# Mutating a nanobody against a phage tail assembly protein

How can a binder cover a greasy surface while satisfying the charges around it? This largely helical site on a phage tail assembly protein from Enterobacteriaceae mixes methionines, phenylalanines and valines with acidic residues and lysines. Burying nonpolar groups is generally favorable, but stripping water from a charge is costly unless a partner replaces it.

All structures here, and all gains, losses and ties, are computed rather than measured.

Target sequence: MTYPAEVKVITLYTAIKDQQGNELTCLSMREPKVFDRLKFSYLTCSEDEKDLIMIADLCGQDVDVLKGLTIADYKQLEDQFVVFMVPPQKRAALLKKMGYQKEKSSGQ

Starting nanobody (VHH): QVQLVESGGGLVQPGGSLRLSCAASGFNINKHLMYWVRQPPGKGLEWVSGIIVDRNITIYADSVEGRFTIIRDNDKKMVYLQMTSLKTEDTAVYYCAKGFLDVEDDPSAYEGQGTQVTVSS

Backbone model:
Amino acid sequence: MTYPAEVKVITLYTAIKDQQGNELTCLSMREPKVFDRLKFSYLTCSEDEKDLIMIADLCGQDVDVLKGLTIADYKQLEDQFVVFMVPPQKRAALLKKMGYQKEKSSGQ
Amino acid sequence: QVQLVESGGGLVQPGGSLRLSCAASGFNINKHLMYWVRQPPGKGLEWVSGIIVDRNITIYADSVEGRFTIIRDNDKKMVYLQMTSLKTEDTAVYYCAKGFLDVEDDPSAYEGQGTQVTVSS
Repeated sequence: MTYPAEVKVITLYTAIKDQQGNELTCLSMREPKVFDRLKFSYLTCSEDEKDLIMIADLCGQDVDVLKGLTIADYKQLEDQFVVFMVPPQKRAALLKKMGYQKEKSSGQ
Repeated sequence: QVQLVESGGGLVQPGGSLRLSCAASGFNINKHLMYWVRQPPGKGLEWVSGIIVDRNITIYADSVEGRFTIIRDNDKKMVYLQMTSLKTEDTAVYYCAKGFLDVEDDPSAYEGQGTQVTVSS
């Protein structure tokens, strides 16, 4: 069985605005490929800035849009980026260990 | 330069134990996913275990869970694979690798030469 490259939707705790002023309540991150690593290999900025640039590209957003994220929401993106580095069949278990769930319980 | 050097392999009897070491240089392992893969004789690469070093979150392949433990040493920039209850099917060359988050070379550049583990009577 093969696994197609994944696109993961990350629901934000705090909505932000894109460059057109539209509200964003979620971001879609595509799975990085070898091409993505090569595309950013030339960067000489800080490690944190490199990560931000690559994550923004994987989400199809300008870096300045992601600068509007809370730290908690940016951590969700960082965590998903790491999840993409493990075999697809282990990703759900890793997300659970990190404290993520597919569906939140309603307030009951 | 990023370098990963594996060591600690050897010949061991079934039921025995070994501890593999991965010495990392040229990057800060604390911010990375580090993992072990192995190549059994005549077979392709098999993912074994991973650790998110700064959070000490570990995951394992089903075939090794309960027998292998991936361990970090942040001060020494080392990752270990503690293997116990070894079986003949664990015979392989073991490679240490780092995650994609560090946007340097392709994955094959991070696997070093590996360390041989042979489990045989």

Numbering runs sequentially along each chain, not by an antibody scheme, and residues are the binder's unless marked as the target's. Each mutant is made from the current lead, initially the starting nanobody, and compared with it.

1. Q: I59 rests against target K90 and L94, while E104 has no lasting target contact. Which way does predicted binding move with I59Y and E104Y? A: Downward, so the lead stays. No reliable pose emerges. Tyrosine may fit poorly where isoleucine sat, but either mutation could be responsible.

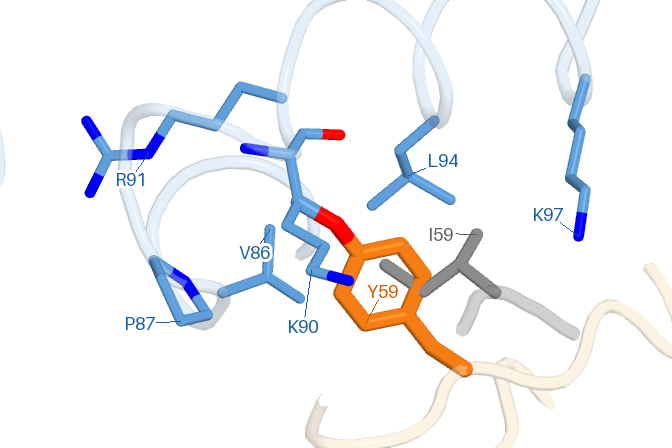
I59Y near target K90, L94 and K97, with the old side chain gray, the new one orange and target residues blue. Each close-up shows one of several predicted models, with close polar atoms joined by dashes; a bond that most other predictions lack is treated as absent in the text.

2. Q: I52 touches target V82, L94 and M98, and I57 touches target K97 and M98. Do I52F and I57S raise predicted binding? A: They don't; they lower it sharply. The complex cannot be modelled with confidence. Phenylalanine may crowd this nonpolar patch, while serine offers it little to pack against.

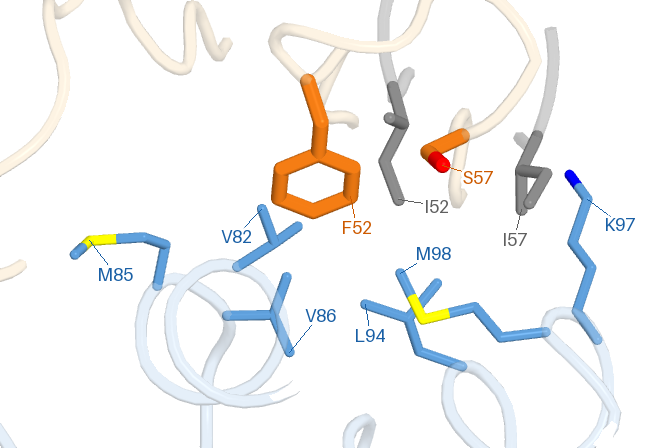
I52F and I57S near target V82, L94, K97 and M98.

3. Q: I52 sits on that same patch, and G99 grazes target M85. Is I52W with G99F predicted to be affinity-enhancing, affinity-reducing or neutral? A: Affinity-reducing. The binder's placement is uncertain, though one or both rings plausibly exceed the space available.

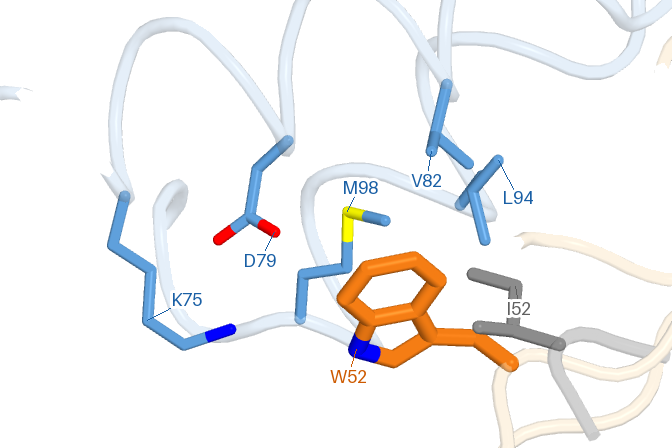
I52W near target V82, L94 and M98.

4. Q: R55 forms a salt bridge with target D79 but lies near the like charge of target K75; I59 meets target K90 and L94. Does R55M with I59V outperform the current lead in predicted binding? A: No, it underperforms, and yields no dependable pose. Losing the salt bridge, trimming the packing, or both may outweigh any relief from repulsion.

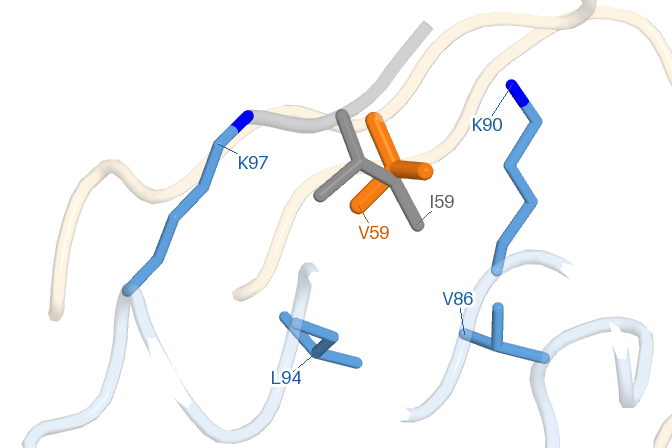
I59V near target V86, K90, L94 and K97.

5. Q: L33 leans on target M85, and F100 nestles among target P32, R37, M54, F81 and M85. Are L33V and F100P expected to let the binder engage more strongly? A: No, less strongly. The new contacts are unresolved, but both side chains shrink, probably leaving the area around target M85 less well covered.

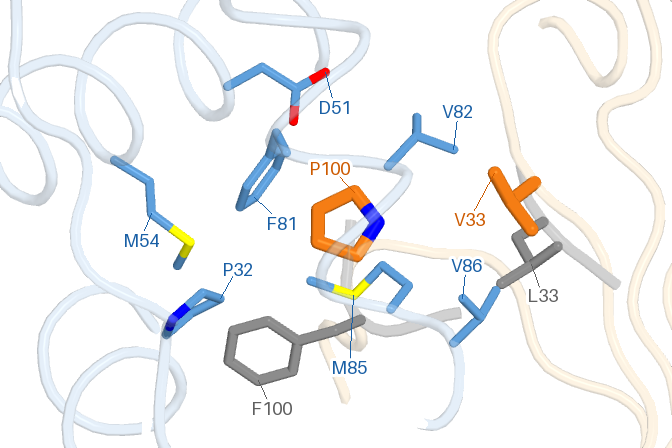
F100P and L33V near target P32, F81 and M85.

6. Q: L101 lies against target F81. In which direction does L101Y shift predicted binding? A: Upward, and this mutant becomes the current lead. Y101 only brushes target R37, so its contacts do not explain the gain.

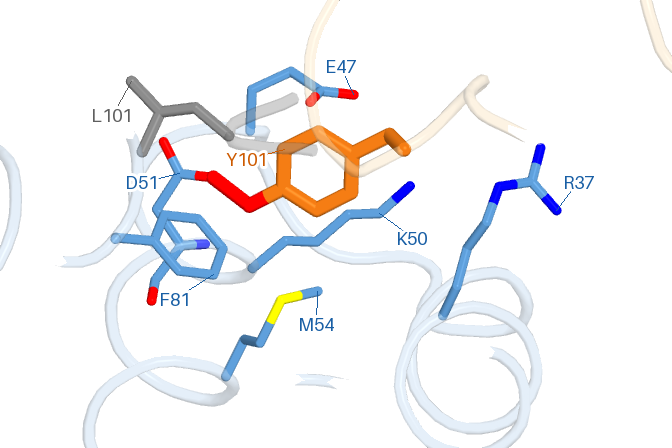
L101Y near target R37, E47 and F81, with the old binder laid onto the new pose.

7. Q: L33 now touches target M85 and V86, and R55 still pairs with target D79. Do L33R and R55W raise computed binding? A: They don't; it falls steeply, and no trustworthy pose remains. A charge placed against nonpolar residues and a forfeited salt bridge are both plausible causes.

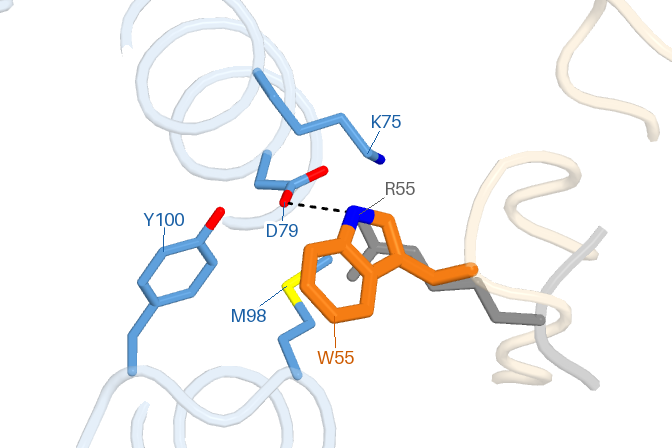
R55W near target K75, D79 and M98.

8. Q: K31 makes a salt bridge with target D48. Does K31R enhance, reduce or preserve predicted affinity? A: It preserves it, and the lead keeps lysine. R31 pairs with both target D48 and D51, yet the tie suggests that either positive side chain serves this acidic spot.

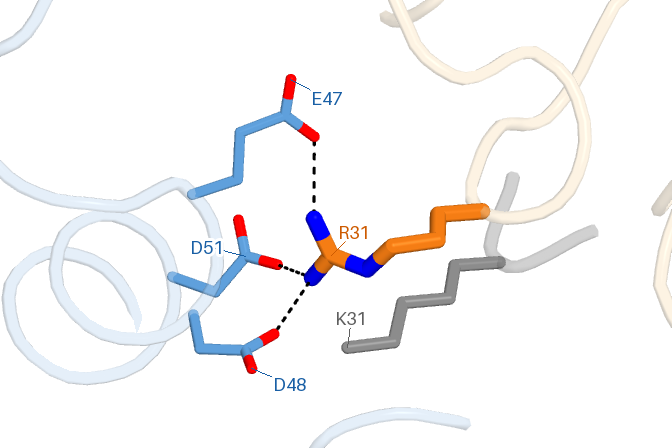
K31R near target E47, D48 and D51.

9. Q: R55 bridges to target D79, and F100 covers target P32, M54, F81 and M85. Is R55M with F100G predicted to outperform the current lead? A: No, it underperforms. The pose is uncertain, but methionine cannot form a salt bridge and glycine has no side chain to bury, so either loss could matter.

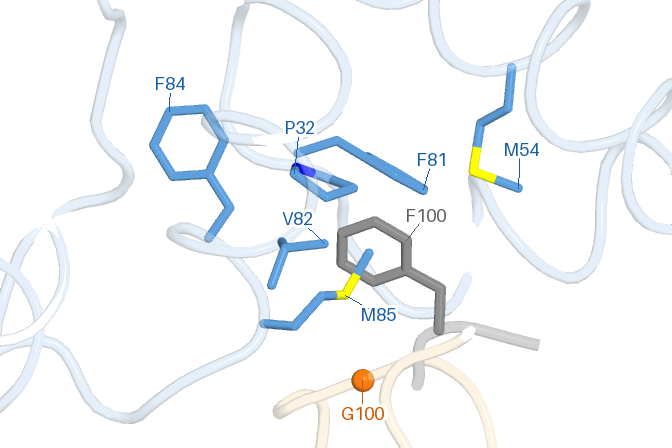
F100G near target P32, M54, F81 and M85.

10. Q: Y101 lightly touches target R37. Will Y101N let the modelled binder engage more strongly? A: No, about as strongly, so tyrosine stays. N101 hydrogen-bonds to target E47, which perhaps only repays the cost of taking both groups from water.

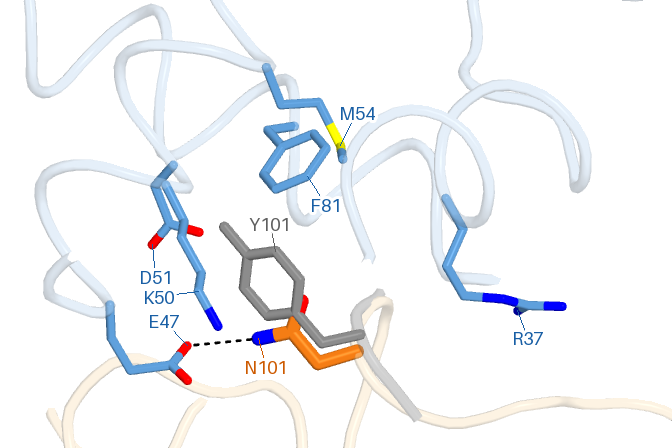
Y101N near target R37, E47 and K50.

11. Q: Starting again from Y101 and its glancing contact with target R37, which way does Y101H move predicted binding? A: Neither way, and the lead is unchanged. H101 hydrogen-bonds to target R37. In this background, quite different side chains with polar groups appear interchangeable.

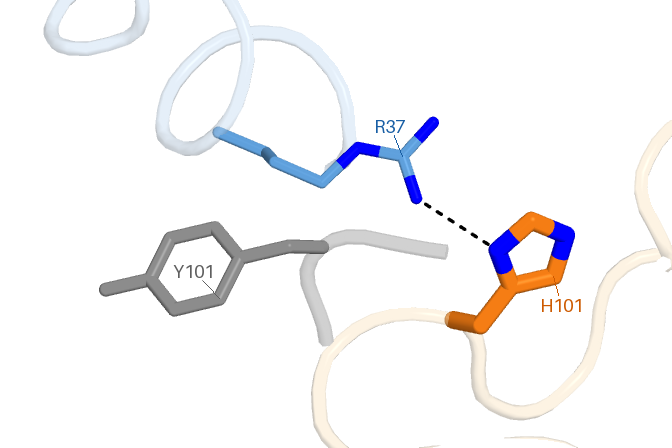
Y101H near target R37, with the old binder laid onto the new pose.

12. Q: I52 contacts target V82, L94 and M98, while V103 has no steady partner in the current lead. Do I52V and V103P raise predicted binding? A: They do, greatly, and both are carried forward. V52 keeps the same partners, P103 makes no lasting contact, and I59 gains packing against target K97. The smaller valine may let the surfaces settle together, and proline may stiffen its loop, but their contributions cannot be separated.

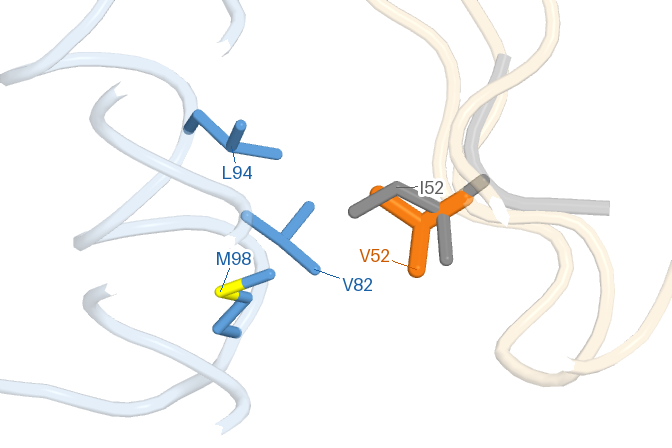
I52V near target V82, L94 and M98.

13. Q: In this new lead, Y101 rests on target P87 and makes a backbone-to-backbone hydrogen bond with target M85. Is the reversion Y101L affinity-enhancing, affinity-reducing or neutral in the prediction? A: Strongly affinity-reducing. L101 merely grazes target R37. Elsewhere, I59 loses target K97, F100 loses target F84, and D102 loses its salt bridge with target R37. Leucine has the same backbone groups, so tyrosine's side chain probably helps hold the loop in position.

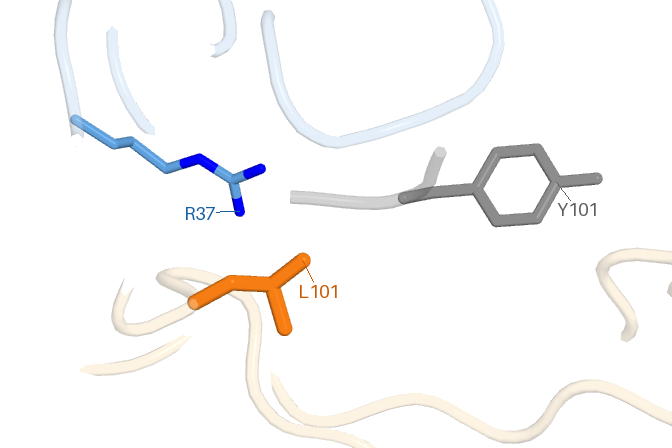
Y101L near target R37, with the old binder laid onto the new pose.

14. Q: F27 has no persistent target contact, and D102 pairs with target R37. Does F27S with D102N outperform the current lead in computed binding? A: Yes, and it takes over as lead. S27 also lacks a steady partner, and N102 skims target V34. H32 gains a hydrogen bond to target D51 and packing against target F81, while I59 loses target A93. A shift in seating may more than repay the lost salt bridge, though neither mutation can be credited alone.

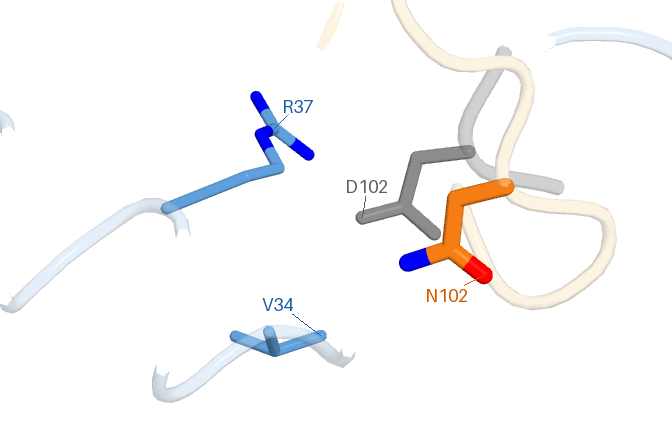
D102N near target V34 and R37.

15. Q: G99 just reaches target M85. Is G99L expected to let the binder engage more strongly? A: No, far less strongly. L99 packs against target F81 and M85, but H32 loses both of those partners, and F100 loses target F84. The added side chain seems to displace its neighbors, which also fits the earlier decline of the mutant containing G99F.

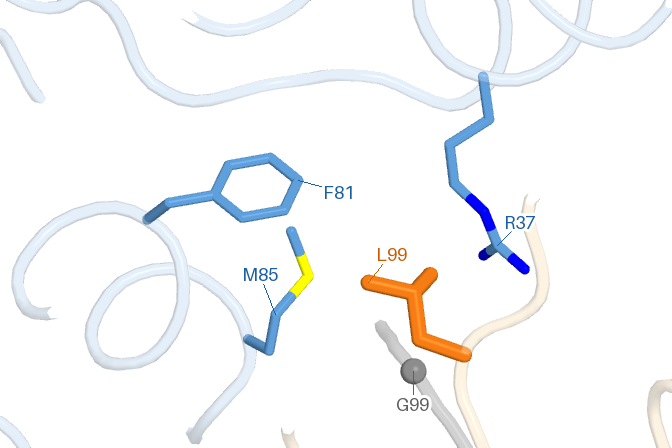
G99L near target R37, F81 and M85.

16. Q: R55 pairs with target D79 and touches target M98; F100 contacts target P32, F81, F84 and M85. Where does predicted binding go with R55L and F100M? A: Sharply downward. L55 keeps only target M98, M100 misses target F84, and H32 loses target F81. A new salt bridge between D105 and target R37 does not compensate. The missing charge, the missing ring, or both may be responsible.

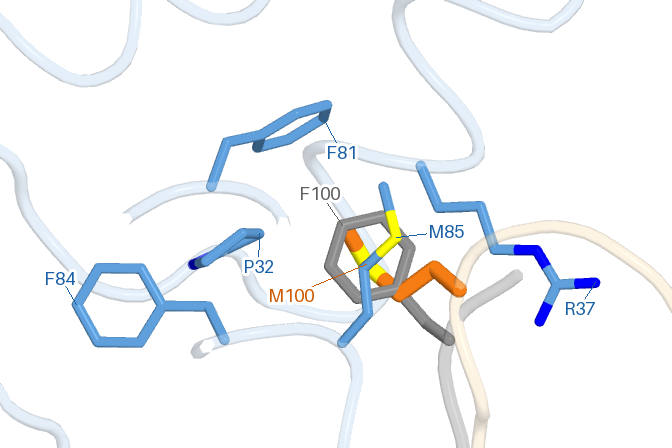
F100M near target P32, F81, F84 and M85.

17. Q: L33 lies against target M85 and V86, and F100 against target P32, F81, F84 and M85. Do L33V and F100L raise modelled binding? A: They don't; they lower it, and the lead stays. V33 retains only target M85, L100 loses both target phenylalanines, and V52 loses target M98. The smaller side chains apparently cannot span this nonpolar surface.

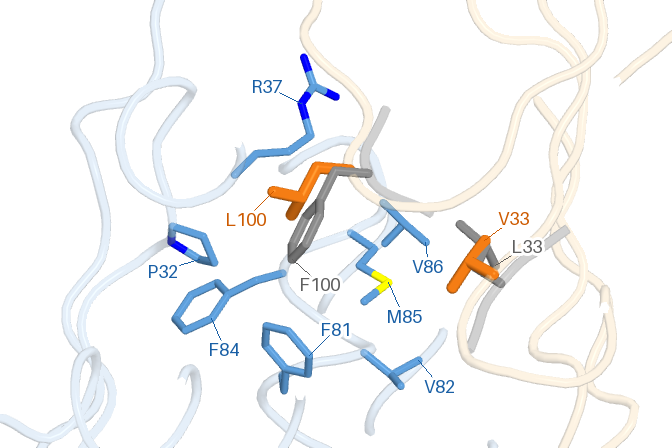
F100L and L33V near target F81, F84, M85 and V86.

The best design overall is mutant 14, carrying F27S, I52V, L101Y, D102N and V103P. It is predicted to bind far better than the starting nanobody, through a confidently modelled interface.

Final sequence: QVQLVESGGGLVQPGGSLRLSCAASGSNINKHLMYWVRQPPGKGLEWVSGIVVDRNITIYADSVEGRFTIIRDNDKKMVYLQMTSLKTEDTAVYYCAKGFYNPEDDPSAYEGQGTQVTVSS

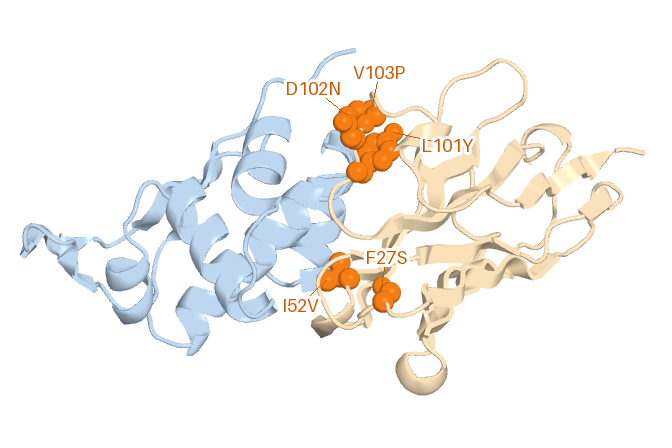
The final complex, with the target pale blue, the binder pale orange and side chains that differ from the start as orange spheres.

For this target, the predictions favor a nonpolar center with carefully sized side chains. Aromatic F100 covers target P32, F81, F84 and M85, with H32 and L33 packing alongside and glycine at 99 apparently leaving them room. V52, I57 and I59 supply aliphatic packing around target L94 and M98. Tyrosine at 101, resting on target P87, is favored over leucine and is the only gain traced to a single mutation. I52V with V103P, and F27S with D102N, are supported only as pairs.

Around that center, the favored design matches charges: K31 (or arginine) meets target D48 and D51, and R55 meets target D79. D54 and D62 pair with target K75 and K90 respectively, and T58 and Y60 add backbone hydrogen bonds, though these positions are untested.

The predictions argue against bulk at 99 and leucine at 101. On the less direct evidence of double mutants, they also discourage aromatic rings at 52, shortening or charging L33, and replacing R55, I57, I59 or F100.